# Mutating a minibinder against a KTSC domain-containing protein

The target is a KTSC domain-containing protein from Bacteroidota.

Target sequence: MPSNVIKKFSYNTEQMILTIMFVSGKVYDYFQVPFSIFEGFRSSFSKGGFLNRNIKGKFTCKQRVVI

Starting binder: DDDGGNPAADMAAAARIMQMSWATLSRILSLRESRRERRRLMRYYERVLKAAGPGDVAGQREISRLEMYIVIMFTIIEDKEREARAAAQ

Computed backbone of the complex, before any changes:
């Protein structure tokens, strides 16, 4: 389905970092994301909706620099 | 909705959408209009992806902005779909 721009994601439980890759290849790290928030994101029917409502603007975000 | 996929129209529509907040877009767009604007954004996004190389700073910024707004449009559509289902009960 070409309408979904989130390609994949991962979560580091020890560092509490949620990593999201977009179709463009751009990668963003969200810091200090509680496991409960990641669990909600993982299980949501709409990853984009969850991201926008519960993660963006609430946790520090940095675009990962590709070496 | 009459959405012929005209490249110039898609770019102009994206420019208008990307000047508005999520709250404004949610308020002014119907479900049908939200779906149409998402399609227009997606077509424009695909074109920018194909056109922008790694060194194209303006193109790479546009990609990032488009991804943000496409996520916003997904959110708006899901909310409106939920509202429509609730109203039908």
């Amino acid at each position: 389905m070409p309408s979904n721009v989130i390609k994949k994601f991962s979560y580091n439980t020890e560092q509490m970092i949620l990593t999201i890759m977009f179709v463009s290849g751009k990668v963003y790290d969200y810091f200090q994301v509680p496991f409960s928030i990641f669990e909600g994101f993982r299980s949501s029917f709409s990853k984009g909706g969850f991201l926008n409502r519960n993660i963006k603007g609430k946790f520090t975000c940095k675009q990962r620099v590709v070496i | 909705d009459d959405d012929g996929g005209n490249p110039a129209a898609d770019m102009a529509a994206a420019a208008r959408i990307m000047q508005m907040s999520w709250a404004t877009l949610s308020r002014i767009l119907s479900l049908r209009e939200s779906r149409r604007e998402r399609r227009r954004l997606m077509r424009y996004y695909e074109r920018v992806l194909k056109a922008a190389g790694p060194g194209d700073v303006a193109g790479q910024r546009e990609i990032s902005r488009l991804e943000m707004y496409i996520v916003i449009m997904f959110t708006i559509i899901e909310d409106k779909e939920r509202e429509a289902r609730a109203a039908a009960q």

Every structure and outcome here comes from computational prediction, and none has been measured in an experiment.

## Trial 1: leucine 49 to glutamine

Leu49, on the binder's third helix, rests against target Ser24. With glutamine, predicted affinity is lower, so the starting design remains the template, the best design so far. The variant cannot be placed reliably on the target, but a more polar side chain may replace leucine's packing poorly.

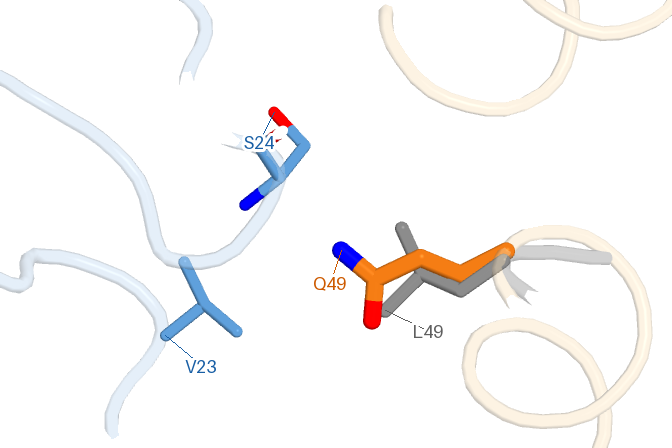
Leucine 49 to glutamine, overlaid on the template's pose, with the old side chain gray, the new one orange and target Val23 and Ser24 blue. These views use one predicted model apiece and draw its polar contacts as dashes; a bond that most other predictions lack is treated as absent in the text.

## Trial 2: serine 64 to threonine

Ser64, on the binder's fourth helix, only grazes target Lys26 and Tyr28. Threonine is predicted to be tolerated, but is not adopted. It makes the same faint contacts, so its extra methyl group apparently finds little to do.

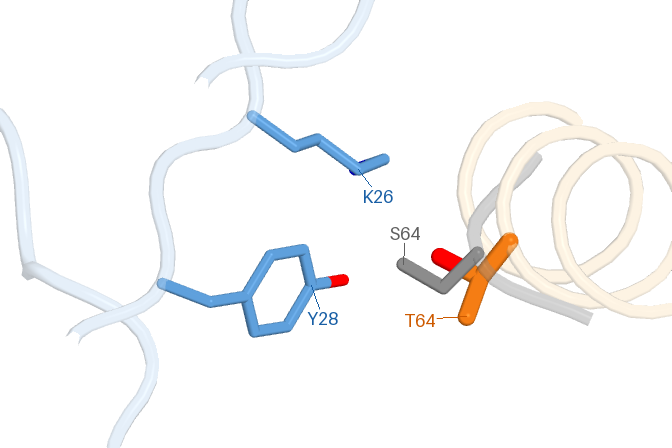
Serine 64 to threonine, beside target Lys26 and Tyr28.

## Trial 3: threonine 75 to asparagine

Further along helix 4, binder Thr75 lies against Gly49 in a target helix. The asparagine variant ranks lower and is dropped. Its binding geometry is uncertain, though compact, branched threonine may fit better over the backbone that a glycine leaves exposed.

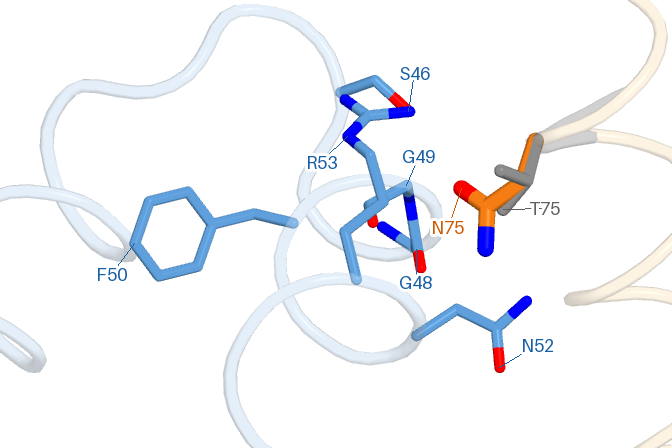
Threonine 75 to asparagine, overlaid on the template's pose near target Gly49, Asn52 and Arg53.

## Trial 4: tryptophan 22 to serine

Trp22 reaches from binder helix 2 to lean on target Asn52. Serine leaves the ranking about level, and the template is unchanged. No dependable pose emerges, so I can only suggest that the large ring contributes little overall.

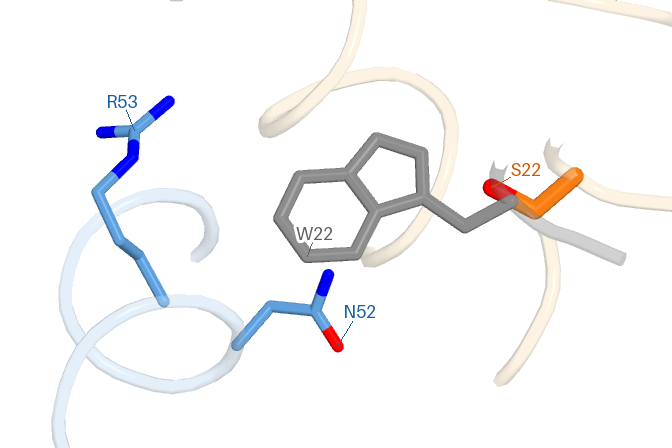
Tryptophan 22 to serine, with target Asn52 and Arg53.

## Trial 5: glutamate 67 to proline

Binder Glu67, in helix 4, sits against target Phe22 and hydrogen-bonds to both the side chain and backbone of target Ser24. Proline is predicted to be damaging and is discarded. The model is unsure how this variant docks, but proline cannot make those bonds and probably also distorts the helix.

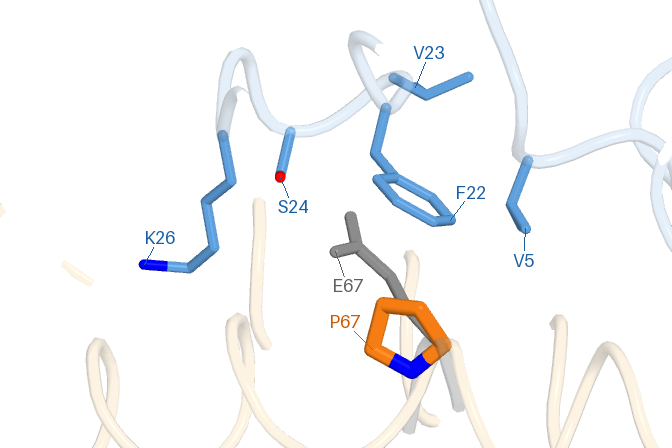
Glutamate 67 to proline, superposed on the template's pose near target Phe22, Ser24 and Lys26.

## Trial 6: methionine 42 to phenylalanine

Met42, on binder helix 3, makes a hydrophobic contact with target Val5. Predicted affinity hardly moves with phenylalanine, and methionine stays. The ring meets the same valine, so the added bulk seems to buy nothing.

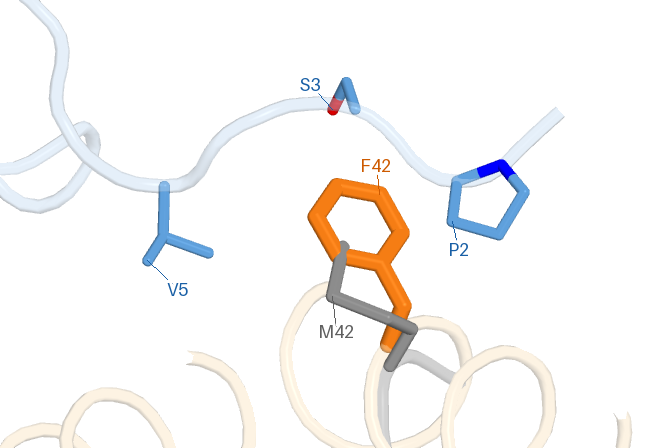
Methionine 42 to phenylalanine, alongside target Pro2, Ser3 and Val5.

## Trial 7: methionine 68 to arginine

Binder Met68, in helix 4, just brushes target Lys56. The arginine variant ranks about the same and is not retained. Its contact is equally slight, which may be why the like charges cost little. Elsewhere, binder Tyr45 loses its hydrogen bond to the backbone of target Ser24, with no evident net penalty.

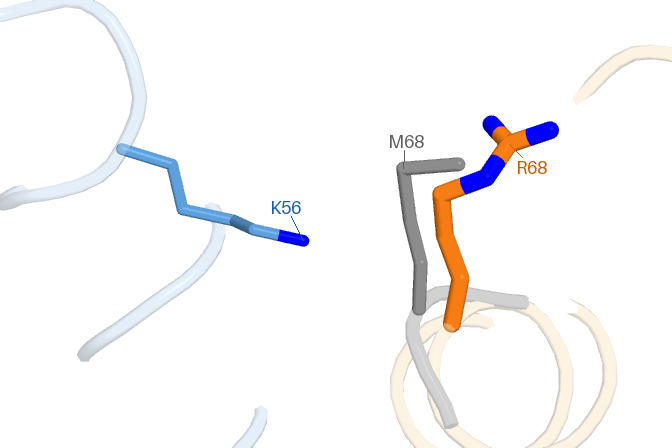
Methionine 68 to arginine, next to target Lys56.

## Trial 8: serine 64 to tyrosine

This mutation puts an aromatic ring where binder Ser64 skims target Lys26 and Tyr28. It is expected to reduce affinity, so serine remains. The variant has no trustworthy placement, but since threonine is tolerated here, tyrosine may simply be too large.

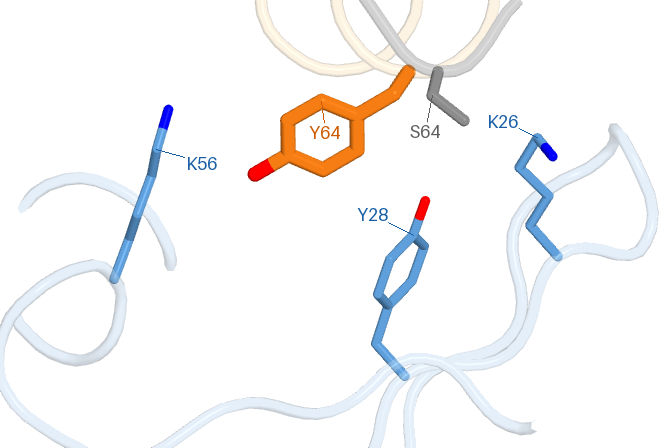
Serine 64 to tyrosine, with target Lys26, Tyr28 and Lys56.

## Trial 9: tryptophan 22 to glutamate

Binder Trp22, whose ring lies on target Asn52, now gives way to an acid. The variant ranks higher and becomes the template. Glu22 hydrogen-bonds to that asparagine. Since serine brings no gain, the benefit probably comes from a polar group long enough to reach the amide, more than from removing the ring.

Meanwhile, binder Tyr45 and Glu67 lose their hydrogen bonds to the backbone of target Ser24, and binder Thr75 loses its packing against target Gly49.

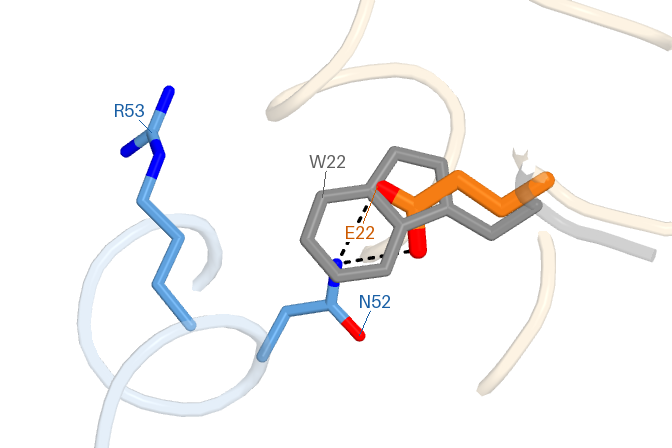
Tryptophan 22 to glutamate, with target Asn52 and Arg53.

## Trial 10: glutamate 67 to lysine

In this template, binder Glu67 still contacts target Phe22 and bonds to the hydroxyl of target Ser24. With lysine, predicted affinity is far lower, and glutamate is kept. The resulting pose is too uncertain to read. However, lysine cannot accept the hydrogen bond, and nearby target Lys26 may repel it. Together with the proline result, this suggests that the position needs an acceptor.

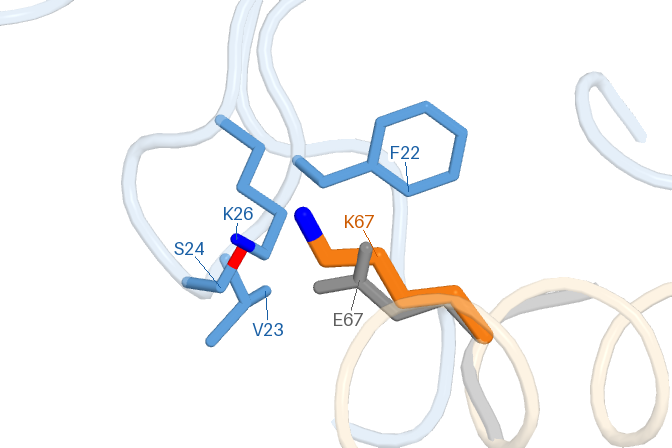
Glutamate 67 to lysine, overlaid on the template's pose near target Phe22, Ser24 and Lys26.

## Trial 11: methionine 42 to glutamine

Binder Met42 now makes only glancing contact with target Ser3 and Val5. Glutamine is predicted to be tolerated, without displacing the template. It lightly touches target Asn4 and Val5, while binder Phe74 loses its packing against that asparagine. With both aromatic and polar replacements accepted, position 42 looks peripheral.

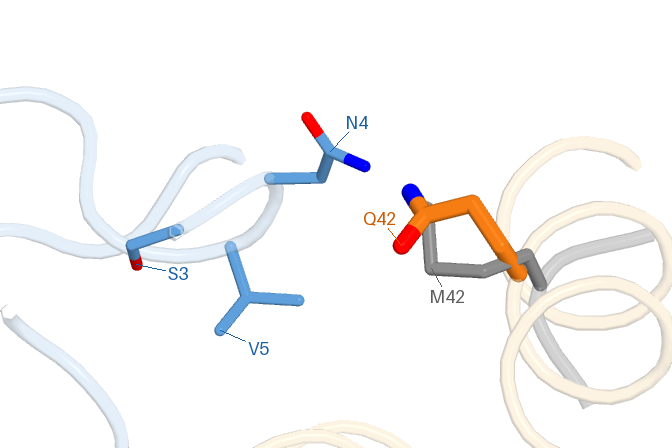
Methionine 42 to glutamine, beside target Ser3, Asn4 and Val5.

## Trial 12: valine 71 to methionine

Val71, in the middle of binder helix 4, sits against target Gly48 and Asn52. Methionine is predicted to be advantageous and is carried forward. It keeps the glycine contact and trades the asparagine for target Val5, Phe22 and Leu51. The longer, flexible side chain seems to reach a hydrophobic patch that valine cannot. Binder Met42 also gains packing against target Met1, and binder Glu67 against target Val5.

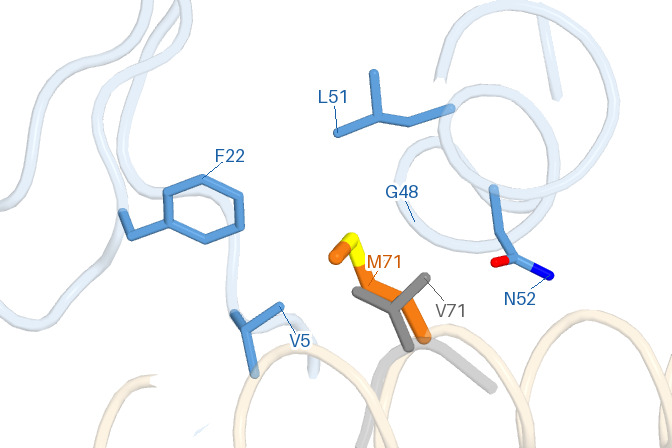
Valine 71 to methionine, among target Val5, Phe22, Gly48, Leu51 and Asn52.

## Trial 13: aspartate 79 to serine

Asp79, toward the end of binder helix 4, forms a salt bridge with target Arg53. Serine is expected to reduce affinity and is set aside. It makes no persistent contact with the target, so the missing charge pair is the likely cost.

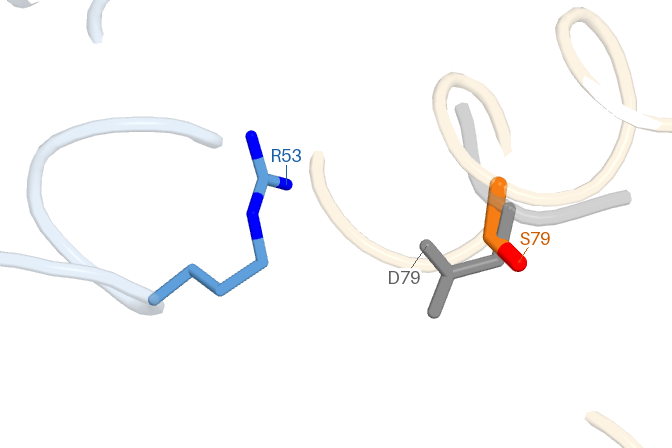
Aspartate 79 to serine, with target Arg53.

## Trial 14: aspartate 79 to histidine

The same binder aspartate, paired with target Arg53, is exchanged for a larger polar residue. This variant also ranks lower than the template, which stands. Histidine finds no lasting partner either, suggesting that the arginine calls for negative charge and that polarity or size alone will not do.

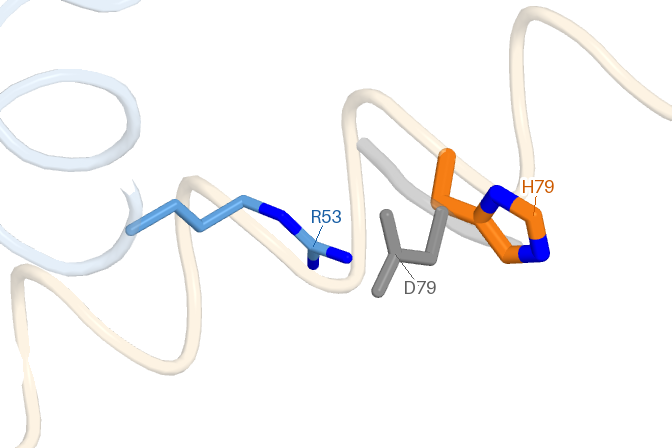
Aspartate 79 to histidine, with target Arg53.

## Trial 15: isoleucine 72 to alanine

Binder Ile72, in helix 4, scarcely reaches target Asn52. Predicted affinity is higher with alanine, and the mutation joins the template. Ala72 makes similarly marginal contact, and binder Met42 loses its packing against target Met1. These contacts do not explain the gain.

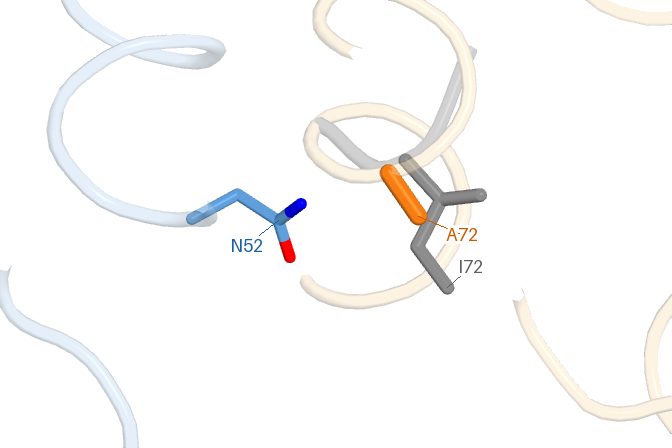
Isoleucine 72 to alanine, near target Asn52.

## Trial 16: glutamine 60 to isoleucine

Gln60, early in binder helix 4, hydrogen-bonds to Lys26 on a target strand. The isoleucine variant ranks far lower and is dropped. Ile60 only grazes the lysine. A hydrocarbon side chain offers no acceptor for the charged amino group, which probably accounts for the loss.

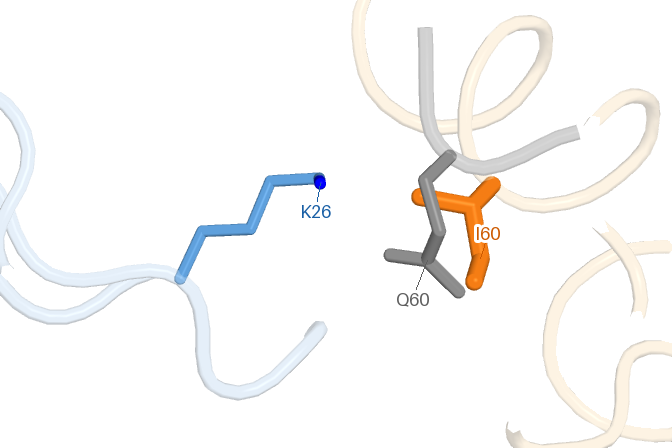
Glutamine 60 to isoleucine, beside target Lys26.

## Trial 17: phenylalanine 74 to glutamate

Phe74, on binder helix 4, lays its ring against target Ser3. Glutamate is expected to enhance affinity greatly and is adopted. Glu74 retains that packing and hydrogen-bonds to target Ser3, Ser46 and the backbone of Gly49. Hydroxyls and a backbone amide are natural partners for a carboxylate, so it likely satisfies donors that the ring could not.

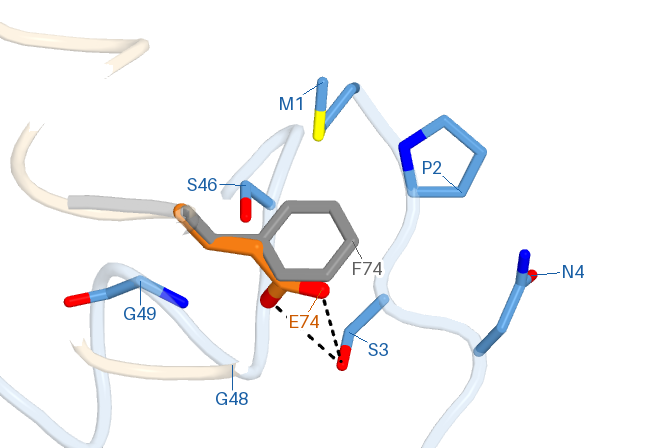
Phenylalanine 74 to glutamate, among target residues including Ser3, Ser46 and Gly49.

## The final design and what the target favors

The best design overall comes from trial 17 and combines tryptophan 22 to glutamate, valine 71 to methionine, isoleucine 72 to alanine and phenylalanine 74 to glutamate. It ranks far higher than the start, and its interface is predicted with confidence.

Final binder: DDDGGNPAADMAAAARIMQMSEATLSRILSLRESRRERRRLMRYYERVLKAAGPGDVAGQREISRLEMYIMAMETIIEDKEREARAAAQ

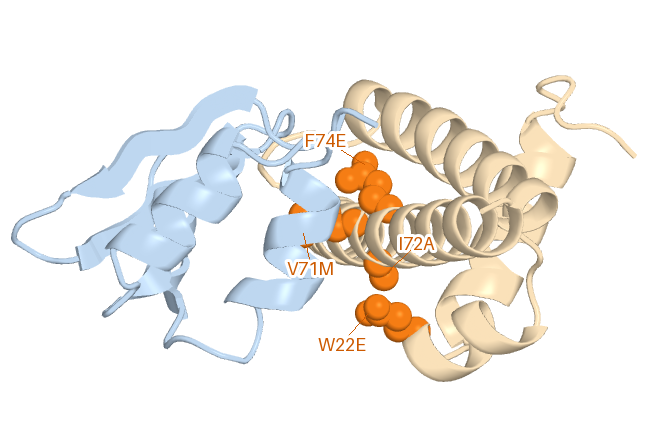
The whole final complex, with the target pale blue, the binder pale orange and the side chains that differ from the start as orange spheres.

The predictions favor an interface carried mainly by binder helix 4, with a hydrophobic center. A long, nonpolar side chain at position 71 reaches target Val5, Phe22 and Leu51, while binder Tyr45 and Ile70, neither of them varied, also cover that valine.

Around this center, they favor acids and other hydrogen-bond acceptors. Binder Glu74 meets target Ser3, Ser46 and Gly49, and binder Glu67 meets target Ser24. Binder Gln60, Glu22 and Asp79 pair with target Lys26, Asn52 and Arg53, respectively. Threonine is preferred to asparagine at binder position 75, where in the final model it bonds to target Asn52 and the Gly49 backbone. Leucine is preferred to glutamine at binder position 49, and alanine to isoleucine at 72, while 42 and 68 accept the replacements tried.

The predictions argue most strongly against reversing the charge at binder position 67 or making 60 hydrophobic. They also disfavor proline at 67, a bulky ring at 64 and loss of the acid at 79.